Side-chain swaps in a nanobody against a Kurthia phosphodiesterase

The target was glycerophosphodiester phosphodiesterase from Kurthia.

Target sequence: MSKLPIYAHRGVITKAPENSMAAFQQALEEQADGLEFDVQLTKDYVAIVTHDLNLKRLTGKNYQLNEVPYNQIRKLTVGKRFLKKGTTLLTFDELLAWLIPQQIPVNIELKESFIDQFAALESLVKKCGRLQHVHISSFHEDVLRDVKRINPSLETAFIPKKAFDWTSLQAAAHIDVIHANKKRYYKAKYLNAAQQAGKKVRFYNITGQENCLKNPHQTVIGWITDYPAVVYKNSVS

Starting nanobody, numbered sequentially along the chain: QLQLVESGGGLVQAGGSMRLSCAASRNIIRDYVGWHRQAPGKQRELVAKIWFVETDYADSVKGRFTISRDNTKNTVYLQMNSLKVEDTAVYYCAARPGRSRSSYWGQGTQVTVSS

A model of the two together, with the target as the first chain:
Amino acid sequence: MSKLPIYAHRGVITKAPENSMAAFQQALEEQADGLEFDVQLTKDYVAIVTHDLNLKRLTGKNYQLNEVPYNQIRKLTVGKRFLKKGTTLLTFDELLAWLIPQQIPVNIELKESFIDQFAALESLVKKCGRLQHVHISSFHEDVLRDVKRINPSLETAFIPKKAFDWTSLQAAAHIDVIHANKKRYYKAKYLNAAQQAGKKVRFYNITGQENCLKNPHQTVIGWITDYPAVVYKNSVS
Amino acid sequence: QLQLVESGGGLVQAGGSMRLSCAASRNIIRDYVGWHRQAPGKQRELVAKIWFVETDYADSVKGRFTISRDNTKNTVYLQMNSLKVEDTAVYYCAARPGRSRSSYWGQGTQVTVSS
């Protein structure tokens, strides 16, 4: 058995479109202990399960998602590299309906379109009460502060950029956990800073080839990966 | 099919310590395993839970109670220190498989803290 839980990053994206129902279903087959997915807002504040604010990479349309109403977004197709006709972008509500009977642990990453959108954020956070095992992550500290204002008991994970001062963690009440790039931050300096602050870390960009999978540092509480089956295989001793 | 058997309850004086055990019929590292308690006339409440290396506690027991798991024995423990009369309750072990809405419950063990 793996020593730490394995979260499938946007599902299993090697076999299905990222952030799609097929990718999440495949994650269950590949020994994932949890799912990670991204959420953005449309112009009319519908929560969409997708990473990029700009739609070009996945749909070919050069639109900003938060400048387009949902009734146009629902017509877009993604994932033709995997499926002949592709699939539509999921709403958070559609994914939530599937998650409720599953109750698989989830990491919900809230993207930049949630900045200063308290009403939409409150709606999403309240819906998370339907899930028994959920934590919120973001690159945006203000989003995490708002999450804590809405529900102080909901676990929040901060995703640092290069400029972040890890010595500030002890005073950061809005940060329960760090989600960190393995290659950049799996180093004594950062692991010690997290330990001194009493914070735990989940590492992303895990490929399954890392030596730390067998003997993770004591601050580490999970892996986020595109390759859940490989990570599972290589993390068992 | 998961069976849970609690043991270790009994009578203890306030300020004392006691350890509860929950023996499972299979490995439970991937399950959410918790200790719950129900005092007379009150609703059942979660006391502590464990999943992989993550633990969580009710505010009323933080610093006094410790949940742990021995994977070689498929057993979850609740170490209870600095016991108070208000900790008197029937303590239940429950496990919920990570992909299930339903929990499996033990039959409970009585803990009585006397003044």

Every structure and every effect on binding described here was computed, and none was measured.

In the first trial, R30Y + R96K was predicted to weaken binding greatly. In the starting binder, R30 in CDR1 formed a salt bridge with target D33 and a hydrogen bond to the backbone of Q31, while R96 in CDR3 bonded to target Q132. Tyrosine cannot supply that salt bridge, but the variant could not be placed reliably, so the cause remained uncertain. The starting design stayed the parent.

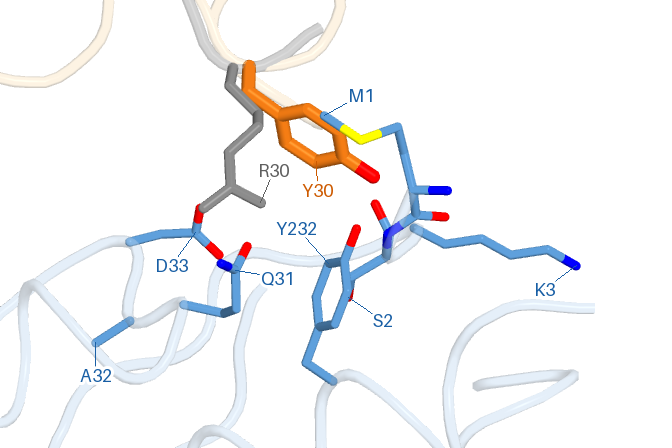
R30Y overlaid on the parent's pose near target Q31, A32 and D33, with the old side chain gray, the new one orange and target residues blue. Throughout, dashed lines are the polar contacts of just the one model drawn; the discussion ignores those that don't recur across predictions.

Computed against the parent, I29E + R101I came out positive for binding. Binder position 29 moved from target M1 to K3, a plausible partner for an acid, and position 101 moved from target P101 to Q103. The binder's W51 also reached target Y7 and its E54 bonded to target H133, although R30 lost its backbone bond. Neither swap could be credited alone, and both were carried forward.

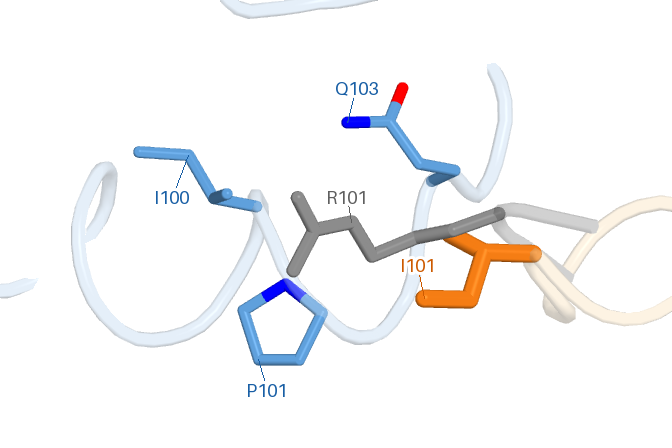
R101I beside target I100, P101 and Q103.

With F52I + V53Y, predicted binding went down sharply. The parent's F52 in CDR2 lay against target K3, L4, P5 and D33, and its V53 against target L4 and I221. Removing a ring while adding bulk next door may have spoiled this fit, but the variant gave no dependable structure to check. The parent was kept.

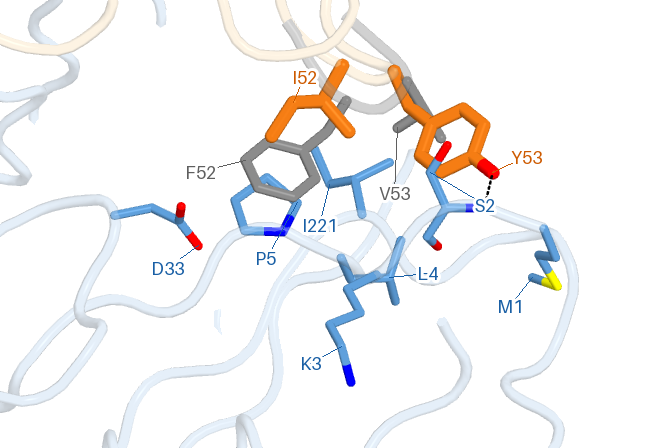
F52I + V53Y among target K3, L4, P5, D33 and I221.

For V53I + E54Y, the modelled consequence for complex formation was no real difference. Binder I53 kept target I221 but lost L4. Binder E54 had formed a salt bridge with target R202 while sitting near the like charge of E155; tyrosine hydrogen-bonded to both and rested on H133. These contacts may have offset the lost charge pair. Neither swap was adopted.

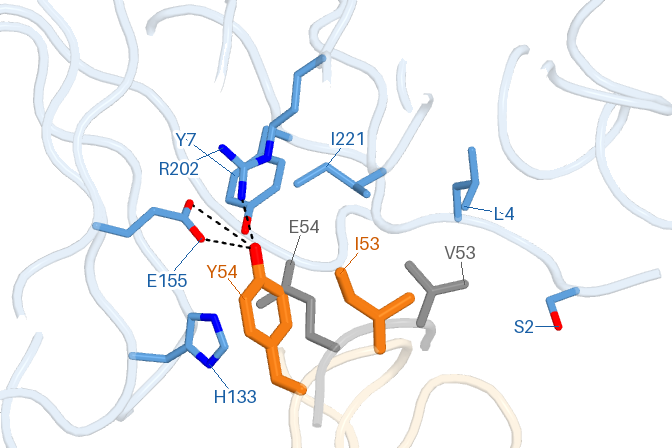
V53I + E54Y with target L4, H133, E155, R202 and I221.

Given Y32F, computed binding rose. The binder's ring still lay against target P105 and H133, and only the hydrogen bond to H133 disappeared. A hydroxyl at an interface must give up some water to make such a bond, and this one perhaps did not repay the cost. Y32F joined the parent.

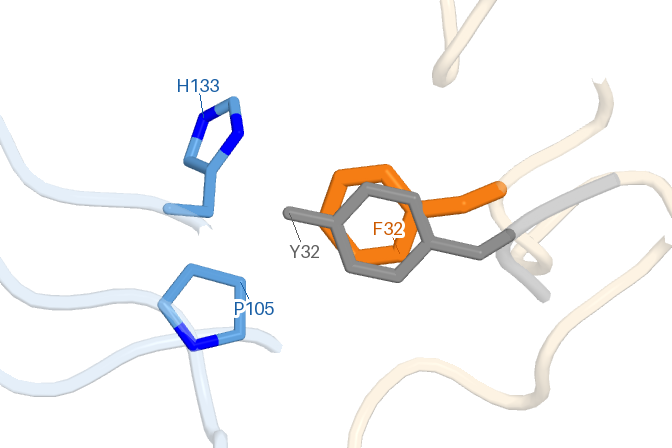
Y32F next to target P105 and H133.

E29V + I101R was expected to weaken binding. The parent's E29 lay along target K3 and bonded to its backbone, whereas valine, whose side chain cannot hydrogen-bond, only grazed S2. Binder R101 returned from target Q103 to P101, and binder W51 lost target H133. Releasing K3 was a plausible cause, though the swaps were not separated. Both were discarded.

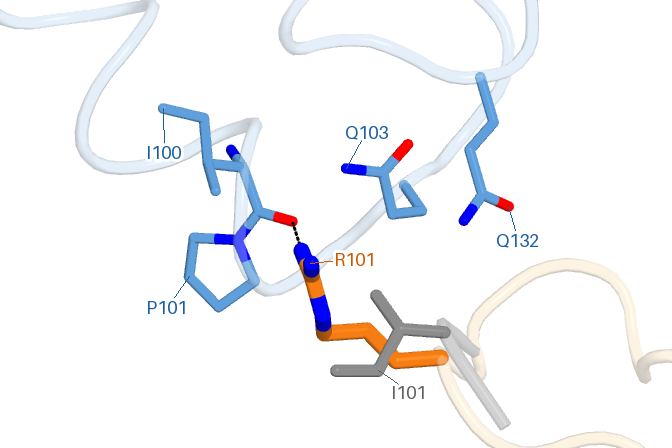
I101R near target I100, P101, Q103 and Q132.

Compared with the parent, R96G + R99L was computed to be negative for binding. Binder R96 had bonded to target Q132, and binder R99 had bonded to the backbone of target L28 and A32 while leaning on L28 and I104. Glycine made no lasting contact, and leucine merely brushed Q132. The loop probably missed the reach and hydrogen-bond donors of one or both arginines, which the parent retained.

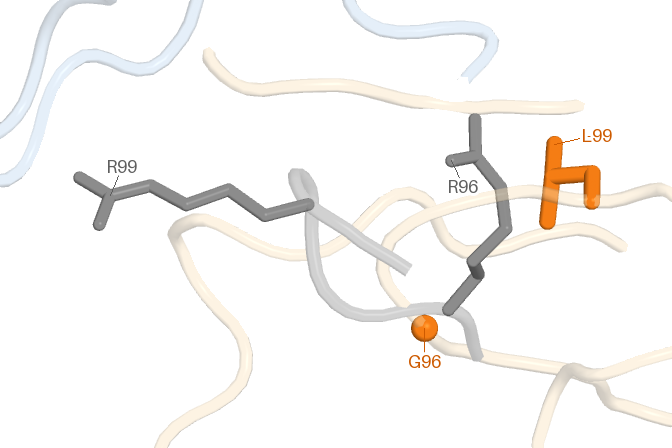
R96G + R99L, with the parent overlaid on the variant's pose.

Under F32N + R99S, predicted binding went down. Binder N32 left target P105 and scarcely met H133. Binder S99 still touched target L28 but lacked arginine's backbone bonds and its contact with I104. Both side chains had become shorter and either could have been responsible, so the lesson stayed ambiguous. The parent stood.

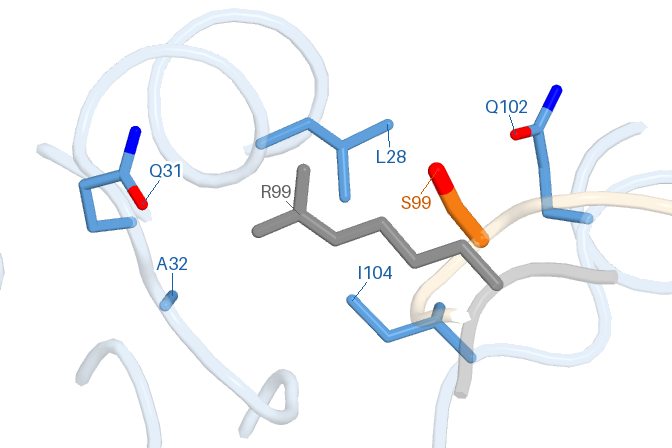
R99S with target L28, Q31, A32, Q102 and I104.

The modelled consequence of E54L was a loss of binding. Leucine settled against target I221 and removed the like charge near E155, but it gave up the salt bridge to R202, and binder W51 lost target Y7 and H133. Since tyrosine had been tolerated here alongside V53I, a polar link to R202, charged or neutral, seemed to be what mattered. E54 was kept.

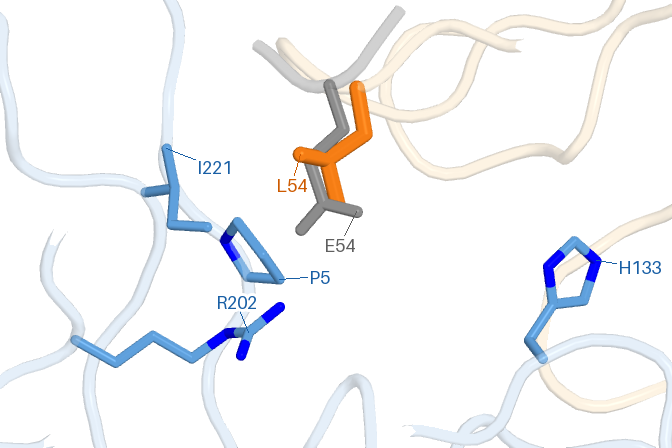
E54L among target P5, H133, R202 and I221.

With W51F + D56Y in place, computed binding dropped. Binder W51 had spanned target P5, Y7, P105 and H133, while the smaller phenylalanine reached only the prolines. Binder position 56 made no stable contact before or after. That pointed to the lost breadth of the indole ring, although an indirect effect of D56Y could not be excluded. Neither swap was retained.

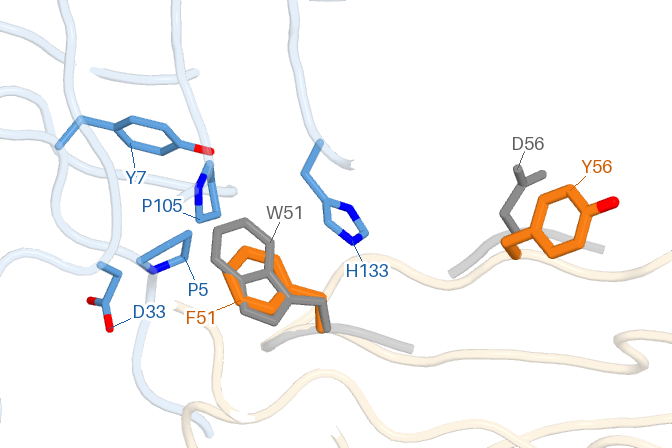
W51F + D56Y with target P5, Y7, D33, P105 and H133.

F52I + S100P was predicted to reduce binding. Binder I52 held on to target P5 but lost K3, L4 and D33, and binder E29 slipped from target K3 to S2. Proline removed a faint contact with target Q102 and may also have constrained CDR3. A branched side chain appeared a poor substitute for the flat ring, and the parent was unchanged.

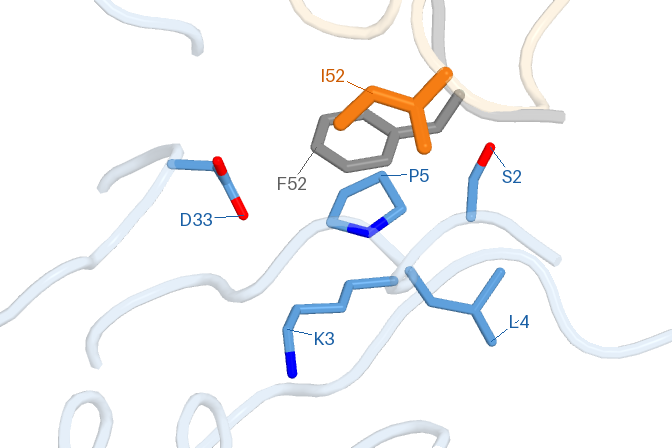
F52I beside target S2, K3, L4, P5 and D33.

Set against the parent, F52W was computed to be strongly negative for binding. Tryptophan met the same target residues as phenylalanine, K3, L4, P5 and D33, so its own contacts did not explain the result. Binder E29 did lose its hold on target K3, which suggested that the larger ring disturbed the fit along the target's N-terminal segment. F52 stayed.

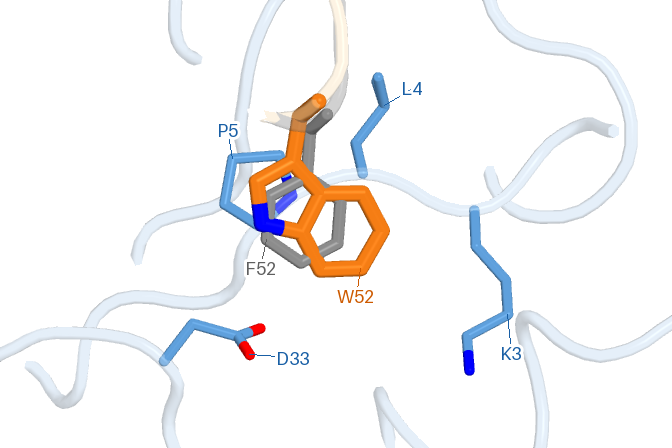
F52W against target K3, L4, P5 and D33.

With G98L + I101R, predicted binding went up. Binder G98 had only skimmed the surface, whereas leucine rested on target D33 and P105. Binder R101 now touched both target P101 and Q103, and binder R99 gained a backbone-to-backbone hydrogen bond with target Q103. Leucine plausibly filled unused space, and I101R had earlier been part of a losing pair, but no variant isolated either swap. Both entered the parent.

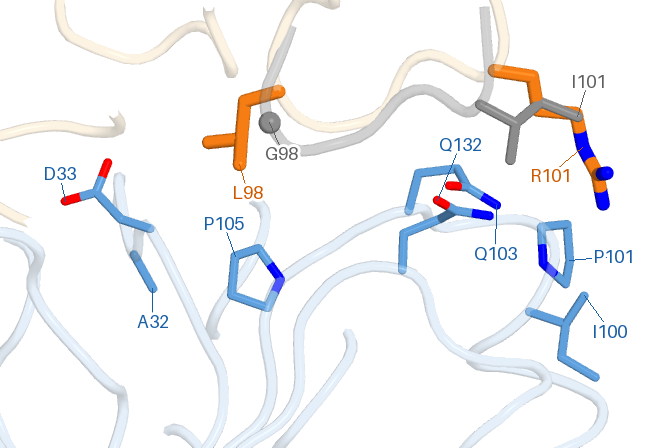
G98L + I101R with target D33, P101, Q103 and P105.

For L98D + S100F, the modelled effect on complex formation was a large loss. Aspartate gave up leucine's contacts with target D33 and P105, and binder F100 made only glancing contact with target Q102. An acid so near D33 would probably be repelled, though the added ring may have shared the blame. The pair was dropped.

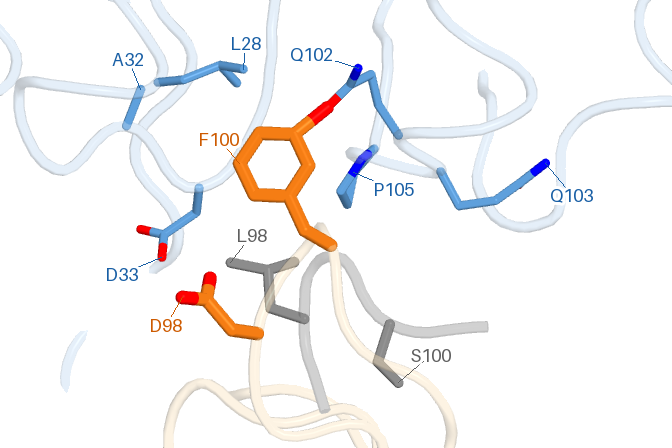
L98D + S100F near target D33, Q102, Q103 and P105.

Given F52N + R101N, computed binding fell steeply. Binder N52 bonded to the backbone of target K3 and still touched P5, but lost L4 and D33. Binder N101 hardly reached target P101 and Q103. New hydrogen bonds apparently could not replace the surface that the larger side chains had covered, and the parent was kept.

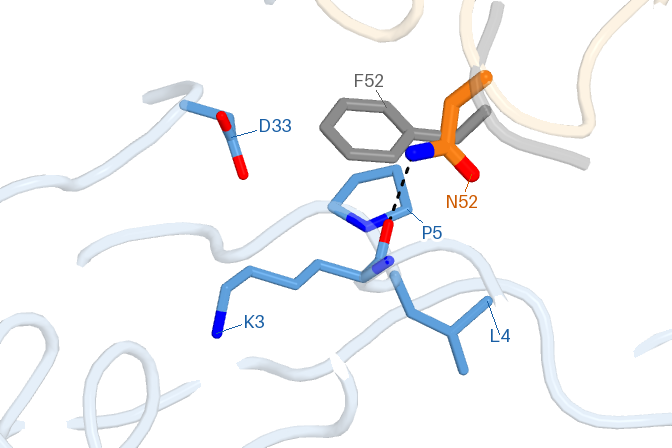
F52N beside target K3, L4, P5 and D33.

F32S was expected to leave binding about as it was. Serine lost the ring's contacts with target P105 and H133, so the contacts alone did not account for the outcome. Binder L98, which also covered P105, may have made the ring dispensable, or the ring may never have contributed much. The swap was not adopted.

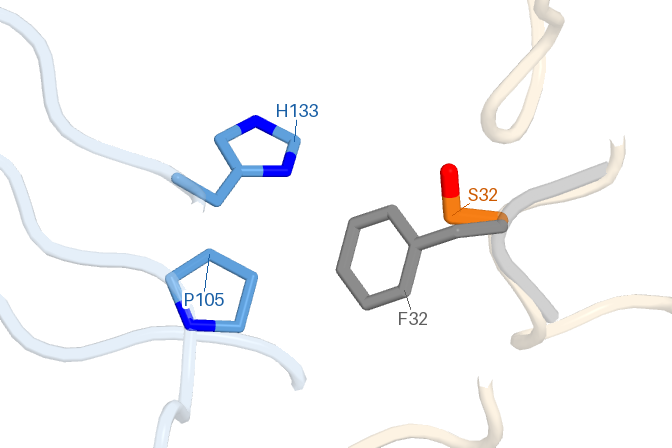
F32S next to target P105 and H133.

The best design overall carried I29E + Y32F + G98L, with position 101 back at its original arginine. It was predicted to bind far better than the start, with a confidently modelled interface.

Final sequence: QLQLVESGGGLVQAGGSMRLSCAASRNIERDFVGWHRQAPGKQRELVAKIWFVETDYADSVKGRFTISRDNTKNTVYLQMNSLKVEDTAVYYCAARPLRSRSSYWGQGTQVTVSS

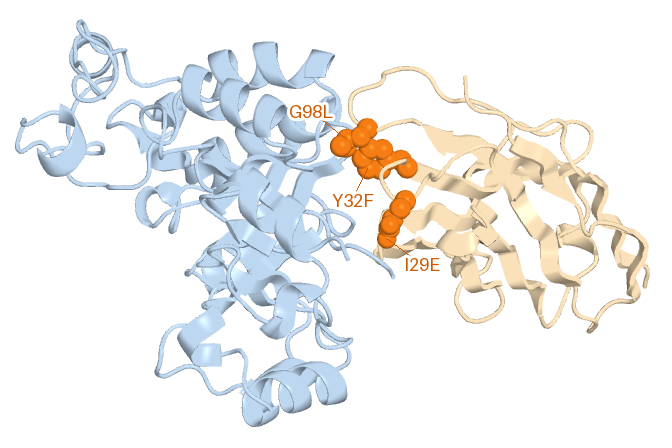
The whole final complex, with the target pale blue, the binder pale orange and the side chains that differ from the start as orange spheres.

The predictions favored a binder built around two aromatic residues in CDR2. Tryptophan at 51 spread across target P5, Y7, D33, P105 and H133, and phenylalanine at 52 fitted against target K3, L4, P5 and D33. Every variant that replaced F52 fared worse, whether the substitute was larger, aliphatic or polar. Beside these, binder position 53 suited a small hydrophobic residue against target I221, and position 54 a side chain able to bond with target R202.

Around that core, the favored binder had glutamate at 29 by target K3, arginine at 30 paired with target D33, and leucine at 98 over target D33 and P105. Its arginines at 96, 99 and 101 reached target Q132, L28 and P101, respectively. Most of these preferences rested on paired swaps and were correspondingly less certain. Binder position 32 preferred phenylalanine to tyrosine, yet accepted serine in the final background. The predictions argued against resizing the rings at 51 and 52, putting a purely hydrophobic residue at 54, placing an acid at 98, or stripping away the arginines at 30, 96 and 99.